Designing a minibinder against GreA

The surface the binder covers on GreA, a bacterial transcription elongation factor, is a patchwork of short helices, strands and proline-bearing loops. The binder is a helical protein of 92 residues. Every structure and outcome here is computed, and none has been checked by experiment.

Target sequence: MSKKHLLTQEGLEKLKKELDLLTGQRRKEVIERIQEAVAHGDLSENADYAQAKEEQSFIEGRIQELEEILKNAEIIKAGGHSNIVTVGSTVKVHANGSERSYTIVGSNEANPAAGKISNESVVGQKLLGSKRGDKVSIETPGGKSMYEVLEIS

Starting binder sequence: SEEEFKKKEEILSIVAKRLREKYNEDNEEELQKAINEMAKAILSLLKKGFDFDEIYEVIAMGYPYERVKRIYYALAKLDPKYADIVEKQFGQ

Predicted complex (target, then binder):
């Protein structure tokens, strides 16, 4: 059974748009670059051909990944309330002398700069299942970093 | 403080950029390349004087333990002066 990929509805739509771009425009563009390089002759020393083939490999690999993600997508609702941190929760924590809010998301939507942390990450795993008032520790090279759960929404 | 907030934001921005880079996870060569690029970004932050633990916490928000371990061993390979701290954190 393939891994389920947790996505918000917005995340699903973003990945669908990316897949459409890759399978349409990007794939066509790289094929044309390869065809142009072939038309110029000696492919063994042609840097444009080598770059185009590398890009093609990346595009085809990303298409396969997106198709698998979308096939196995499970939609989660952003936000919610509960007594327990789940995927989709926004958690207000006190850590390192300050308060911060993080939303637990699937790995495909992770963006720590936007406050979105992966449910599969070290920190995300420690926060999942926590309740308001819980203290969660993350081991670091310098010791422990403590996260106190203040609010769940 | 405002200065600590700005430093944290810089770490988050650089790490977030690398987290958004797309690669085929099933292709070991592409995966290892992404790991090496993250290790280079971490080294750059360390050379600028950013705190090792603060960088680690941000990496730990984006990746599972085994991926974090691979990234930090790649860091130790890039600059051996970090080998002892990495082995202390991830050694078994």
């Amino acid at each position: 059974m393939s891994k389920k990929h947790l996505l918000t509805q917005e995340g699903l739509e973003k990945l669908k748009k990316e897949l459409d771009l890759l399978t349409g425009q990007r794939r066509k563009e790289v094929i044309e670059r390869i065809q142009e390089a072939v038309a110029h002759g000696d492919l063994s020393e042609n840097a444009d051909y080598a770059q185009a083939k590398e890009e093609q490999s990346f595009i085809e690999g990303r298409i396969q990944e997106l198709e698998e993600i979308l096939k196995n997508a499970e939609i989660i609702k952003a936000g919610g309330h509960s007594n327990i941190v789940t995927v989709g929760s926004t958690v207000k924590v006190h850590a390192n002398g300050s308060e911060r809010s993080y939303t637990i998301v699937g790995s495909n939507e992770a963006n720590p700069a936007a406050g979105k942390i992966s449910n599969e990450s070290v920190v995300g795993q420690k926060l999942l299942g926590s309740k308001r008032g819980d203290k969660v520790s993350i081991e670091t090279p310098g010791g422990k970093s403590m996260y106190e759960v203040l609010e769940i929404s | 403080s405002e200065e600590e907030f700005k430093k944290k934001e810089e770490i988050l921005s650089i790490v977030a950029k690398r987290l958004r880079e797309k690669y085929n996870e099933d292709n070991e060569e592409e995966l290892q390349k992404a790991i090496n690029e993250m290790a280079k970004a971490i080294l750059s932050l360390l050379k600028k004087g950013f705190d090792f633990d603060e960088i680690y916490e941000v990496i730990a928000m984006g990746y599972p333990y085994e991926r974090v371990k691979r990234i930090y061993y790649a860091l130790a390979k890039l600059d051996p002066k970090y080998a002892d701290i990495v082995e202390k954190q991830f050694g078994q």

Each variant is compared with the template, the best design so far. Substitutions are always in the binder and carry forward only when the variant improves on the template.

The first variant has asparagine in place of Asp53 and tyrosine in place of Glu57. Asp53 contacts the target's Thr140 and Gly142, while Glu57 hydrogen-bonds to its Ser145 and Tyr147. Would this variant bind less well? Yes, far less well, by prediction. Asn53 loses Thr140, and Tyr57 trades Ser145 for the target's Tyr102. Removing two negative charges or adding a bulky ring may be responsible.

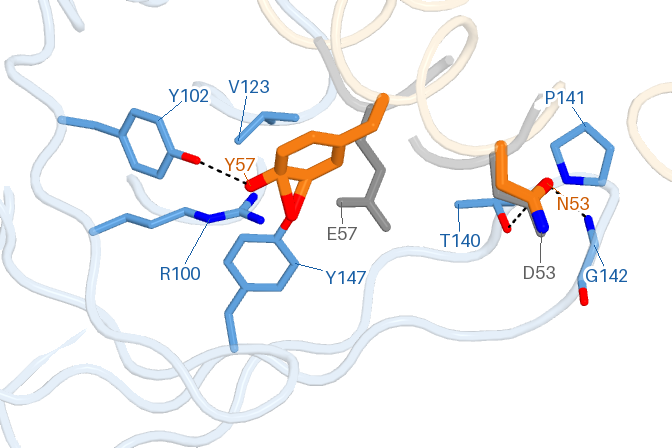
Tyrosine at 57 and asparagine at 53 near the target's Tyr102, Gly142 and Tyr147, with old side chains gray, new ones orange and target residues blue. Each close-up shows one of several predicted models, with close polar atoms joined by dashes; some don't hold up in repeat predictions, and the text doesn't count them.

Next come alanine in place of Ser13, tryptophan in place of Glu25 and glycine in place of Ala60. Only Ala60 has steady contacts, resting on the target's Val122 and making backbone hydrogen bonds to its residues 121 to 123. Could these weaken the interaction? Yes, the predicted loss is large. Gly60 keeps the bonds but loses the packing, and the binder shifts. The missing methyl group is a plausible cause.

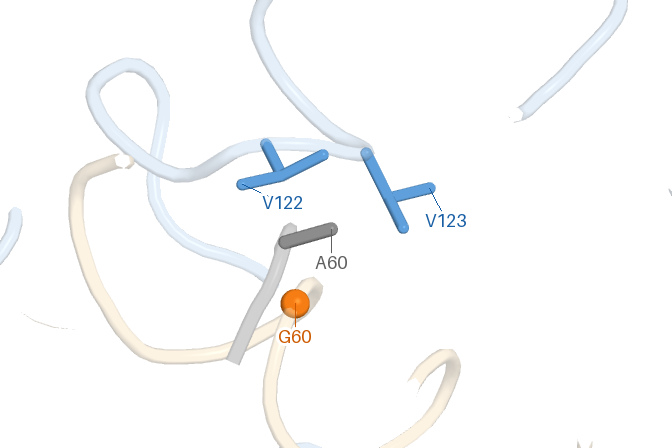
Glycine at 60 beside the target's Val122 and Val123.

Leu12 lies against the target's Pro112, and Tyr65 grazes its Val122. With lysine in place of Leu12 and threonine in place of Tyr65, is binding weaker or stronger? Probably neither; the predictions are roughly equal. Lys12 contacts the target's Pro112 and Ala113, its long carbon chain perhaps standing in for leucine.

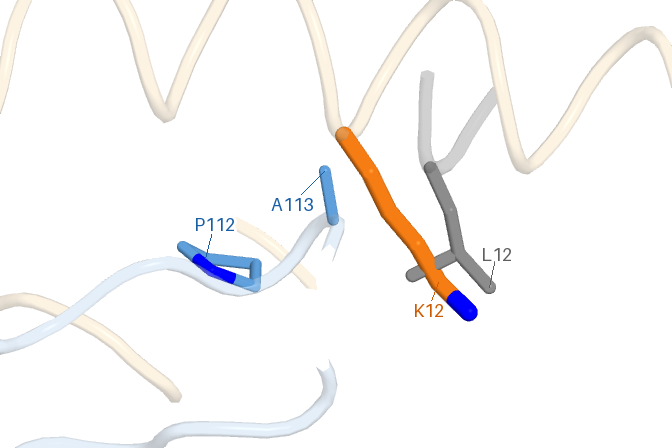
Lysine at 12 with the target's Pro112 and Ala113.

Phe52 sits on the target's Pro141, and Pro64 brushes its residues 120 to 122. Do glutamine in place of Phe52 and valine in place of Pro64 make a better, worse or equivalent binder? A much worse one is predicted, with no reliable docked arrangement. Losing a nonpolar contact or loosening the binder's loop could explain it.

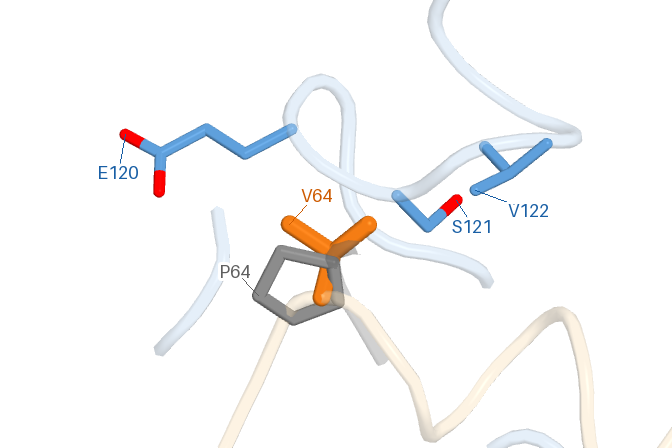
Valine at 64 near the target's Glu120, Ser121 and Val122.

Another variant puts proline in place of Glu25, glutamine in place of Glu57 and aspartate in place of Ala60. Glu25 has no steady partner, Glu57 bonds to the target's Ser145 and Tyr147, and Ala60 meets its Val122. Can it out-bind the template? No, it is predicted to fall far short and cannot be docked with confidence. A charge pressed against valine is one likely problem.

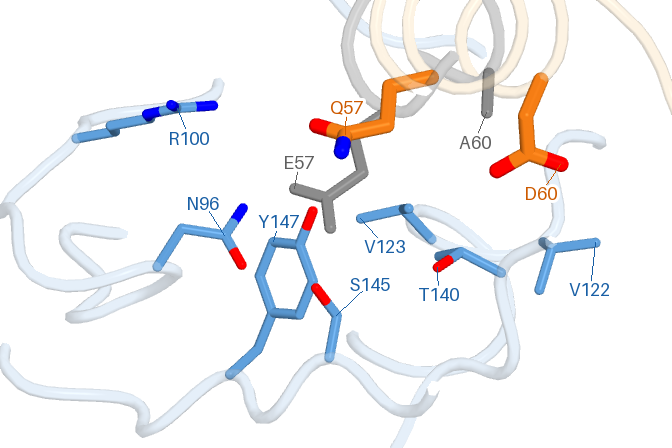
Glutamine at 57 and aspartate at 60 near the target's Val122, Val123, Ser145 and Tyr147.

Leu12 touches the target's Pro112, and Glu57 its Ser145 and Tyr147. Do phenylalanine in place of Leu12 and asparagine in place of Glu57 strengthen the hold? No, predicted binding stays roughly where it was. Asn57 keeps only the Ser145 bond, while Phe12 also reaches the target's Arg100 and Ala113, possibly compensating.

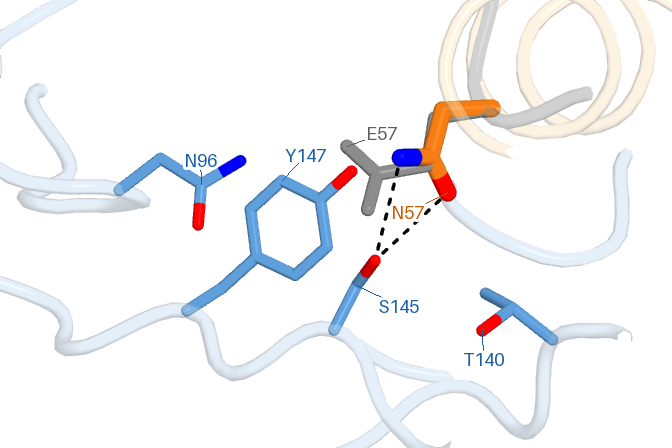
Asparagine at 57 with the target's Ser145 and Tyr147.

Lys22 lies near the target's like-charged Arg62, and Gln89 contacts its residues 139 to 141, bonding to the Glu139 backbone. Would alanine in place of Lys22 and phenylalanine in place of Gln89 bind less well? No, the pair is predicted to bind better and becomes the template. Ala22 makes no steady contact, and Phe89 covers the same three target residues. Broader nonpolar packing may help, as may relief of repulsion in this pose.

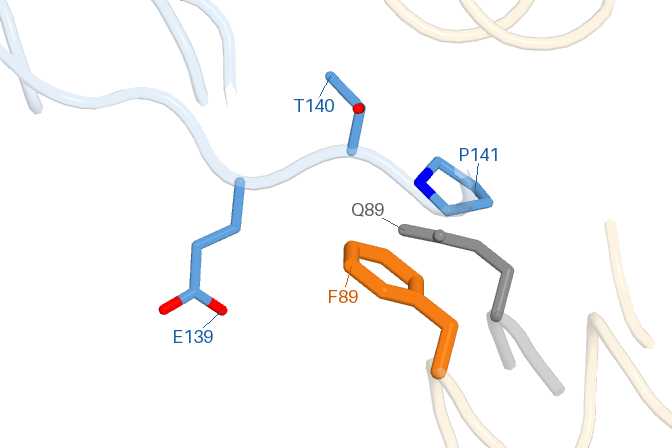
Phenylalanine at 89 with the target's Glu139, Thr140 and Pro141.

Glu9 just reaches the target's Ala113, and Lys17 has no steady partner. Could glutamine in place of Glu9 and isoleucine in place of Lys17 weaken the interaction? Unlikely; it is expected to stay similar. Gln9 settles against Ala113, apparently adding little, and Ile17 stays clear.

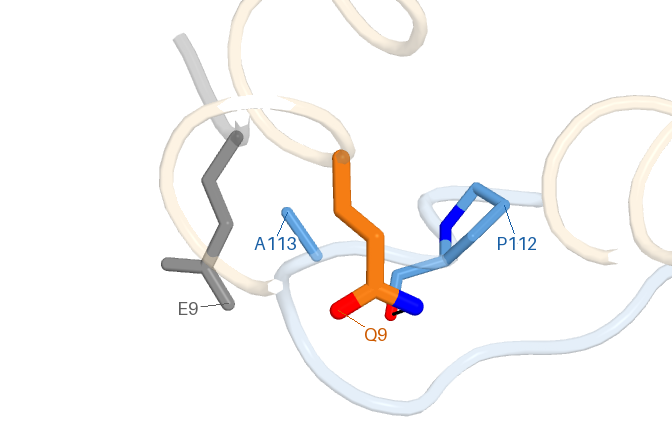
Glutamine at 9 near the target's Pro112 and Ala113.

Now take lysine in place of Glu9, which skims the target's Ala113, and glutamine in place of Ala60, which rests on its Val122. Is binding weaker or stronger? Much weaker, the prediction says. Lys9 finds no partner, Gln60 loses the backbone bonds, and the binder's Tyr63 loses its own bond to Val122. Glutamine probably needs too much room for the backbones to meet.

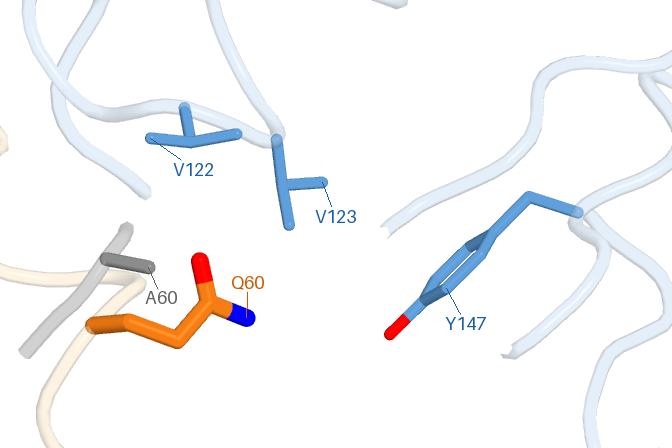
Glutamine at 60 near the target's Val122, Val123 and Tyr147.

Phe52 and Phe89 both lie on the target's loop around Pro141. Are isoleucine in place of Phe52 and leucine in place of Phe89 better, worse or equivalent? Equivalent, as modelled. Both keep their partners, suggesting that this loop accepts nonpolar bulk with or without a ring.

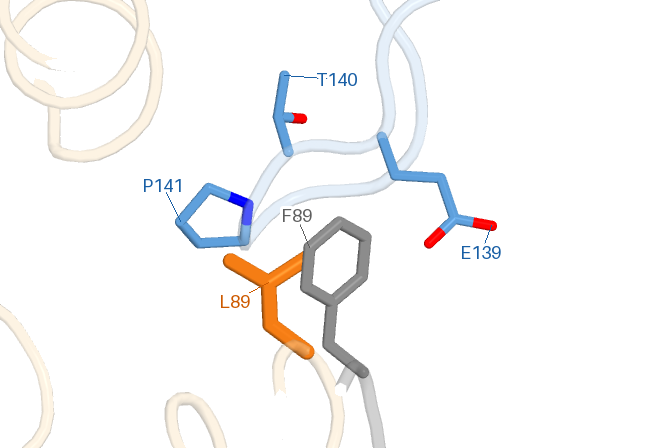
Leucine at 89 with the target's Glu139, Thr140 and Pro141.

Neither Ile11 nor Ala83 steadily touches the target. Can valine in place of Ile11 and leucine in place of Ala83 out-bind the template? No, a tie is predicted. Both new residues also stay off the interface.

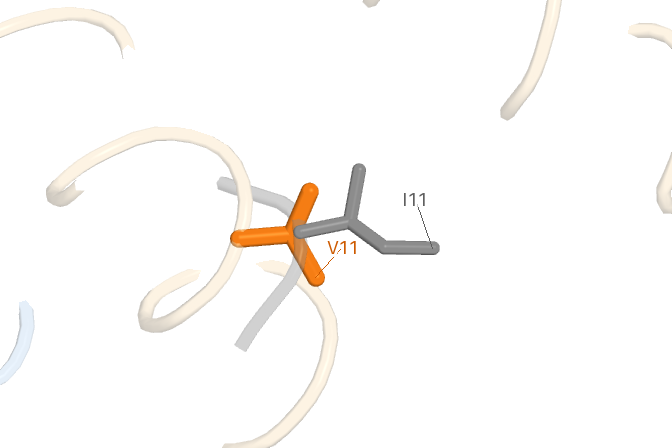
Valine at 11, with no target residue close enough to draw.

Consider proline in place of Glu9, phenylalanine in place of Met61 and isoleucine in place of Pro64. Glu9 grazes the target's Ala113, and Pro64 meets its Glu120. Met61 nestles among its Tyr102, Pro112, Ile117 and Val123, with backbone bonds to Ser118 and Ser121. Does the hold strengthen? No, predicted binding gets far weaker. The binder shifts, and Phe61 loses Pro112, Ile117 and both bonds. A rigid ring may not fit where flexible methionine does, though the other substitutions could contribute.

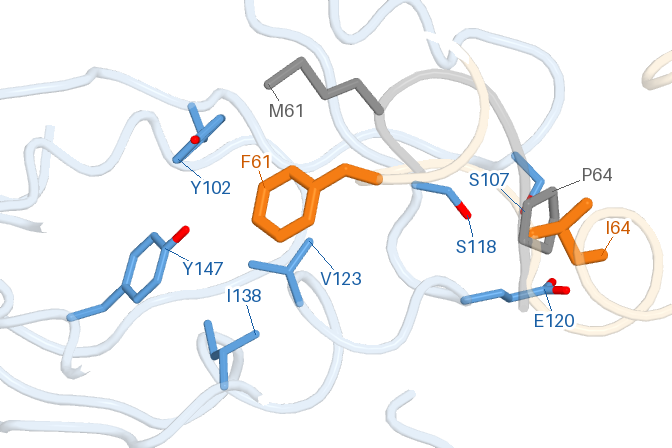
Phenylalanine at 61 and isoleucine at 64 near the target's Tyr102, Ser107, Glu120 and Val123, with the old binder laid onto the new pose.

Glu9 lightly touches the target's Ala113, and Gly62 its Pro112, Ser118 and Ser121. Would methionine in place of Glu9 and tryptophan in place of Gly62 bind less well? No, about as well, by prediction. Met9 meets the target's Pro112 and Ala113, and Trp62 spreads over its residues 110 to 112. The contacts do not explain why this brings no gain.

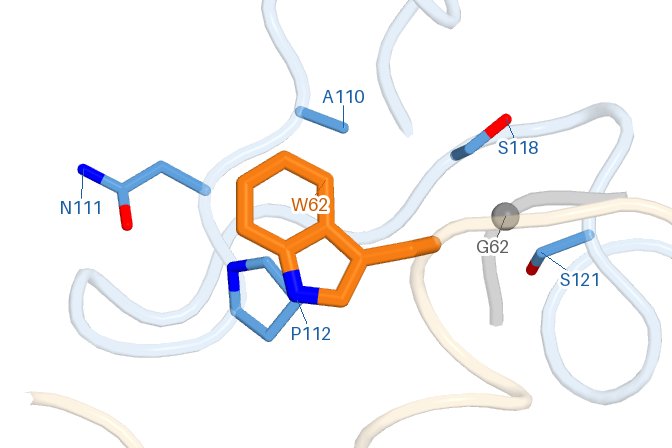
Tryptophan at 62 with the target's Ala110, Asn111 and Pro112.

Tyr56 leans on the target's Thr140 and Pro141, and Val68 brushes its Val122. Could phenylalanine in place of Tyr56 and alanine in place of Val68 weaken the interaction? Yes, weakening is predicted. Phe56 keeps both partners, but Ala68 loses contact and the binder's Glu57 drops its bond to the target's Tyr147. The missing hydroxyl or the smaller side chain may unsettle the fit.

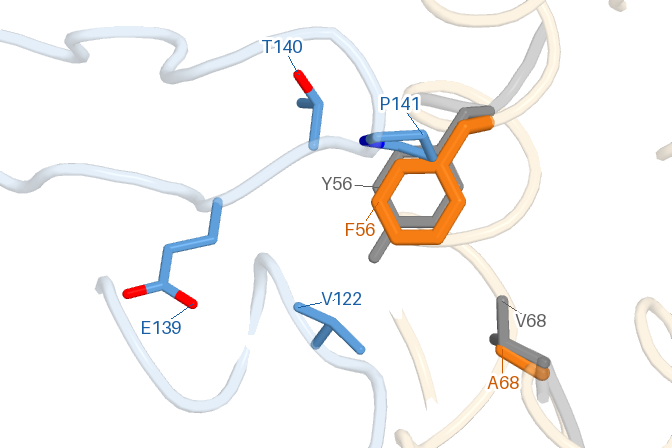
Phenylalanine at 56 and alanine at 68 near the target's Val122, Thr140 and Pro141.

In this template, Lys8 and Ala22 have no steady target contacts. With isoleucine in place of Lys8 and lysine in place of Ala22, is binding weaker or stronger? Stronger, by prediction, and this becomes the template. Neither new residue makes steady contact, but the binder's Glu2 and Glu9 gain hydrogen bonds to the target's Ser98 and Tyr102, respectively. The benefit seems indirect, perhaps a reseating of the first helix, and shows that Lys22 need not be a liability.

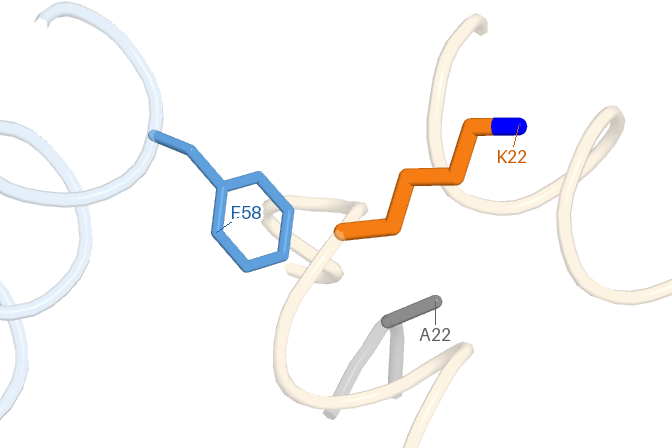
Lysine at 22 near the target's Phe58, with the old binder laid onto the new pose.

The next variant has alanine in place of Glu9, isoleucine in place of Lys17 and leucine in place of Gly62. Glu9 bonds to the target's Tyr102 and meets its Pro112 and Ala113, Lys17 has no steady partner, and Gly62 skims its Ser118 and Ser121. Better binder, worse or equivalent? A better one is predicted, and all three carry forward. Ala9 gives up the bond but keeps the packing, Ile17 reaches the target's Asn111, and Leu62 covers Pro112. Together they may fit this loop more snugly.

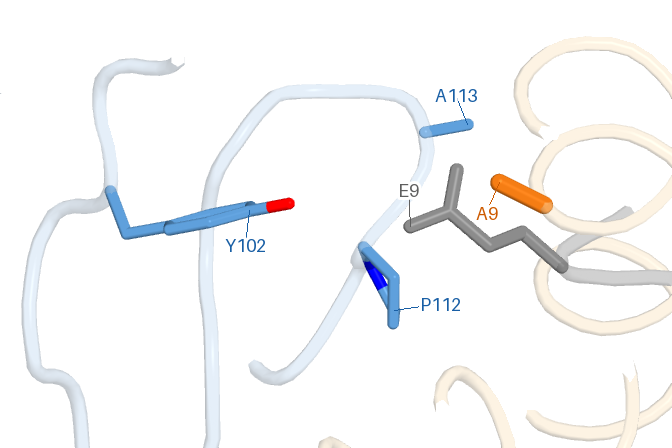
Alanine at 9 near the target's Tyr102, Pro112 and Ala113.

Glu2 bonds to the target's Ser98 and pairs with its Arg100, while Ala60 sits against its Val122. Can aspartate in place of Glu2 and proline in place of Ala60 out-bind the template? No, predicted binding falls short. Both keep their contacts, but the binder's Asp53 and Glu57 lose bonds to the target's Gly142 and Tyr147. Proline may distort the helix they share.

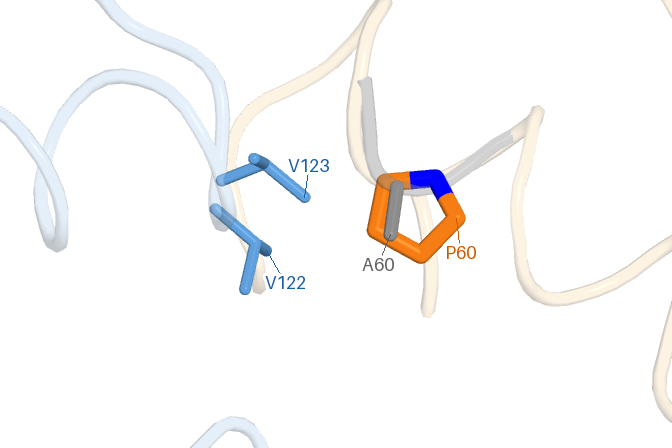
Proline at 60 beside the target's Val122 and Val123.

The best design therefore differs from the start by Ile8, Ala9, Ile17, Leu62 and Phe89. It is predicted to bind far better, with a confidently modelled interface.

Best binder sequence: SEEEFKKIAEILSIVAIRLREKYNEDNEEELQKAINEMAKAILSLLKKGFDFDEIYEVIAMLYPYERVKRIYYALAKLDPKYADIVEKFFGQ

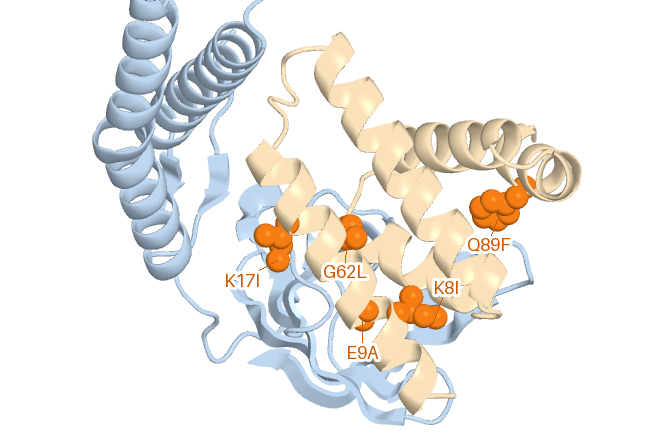
The whole final complex, with the target pale blue, the binder pale orange and side chains that differ from the start as orange spheres.

The predictions favor a binder whose Ala60, Met61 and Tyr63 make backbone bonds to the target's Ser118 and residues 121 to 123, with methionine reaching between the target's Tyr102, Pro112, Ile117 and Val123. They favor nonpolar side chains at binder positions 52, 85 and 89, plus Tyr56, around the target's Pro141, and at 9, 17 and 62 along its Asn111 to Ala113 loop. At the edge, the binder's Glu2 and Glu57 pair with the target's Arg100, and Asp53 bonds to its Gly142.

Above all, the predictions argue against replacing the binder's Ala60, since every variant that does so fares worse. A ring at 57 or 61, glutamine at 52 and replacing Pro64 also look risky. Because substitutions always come in groups here, each individual verdict remains an inference.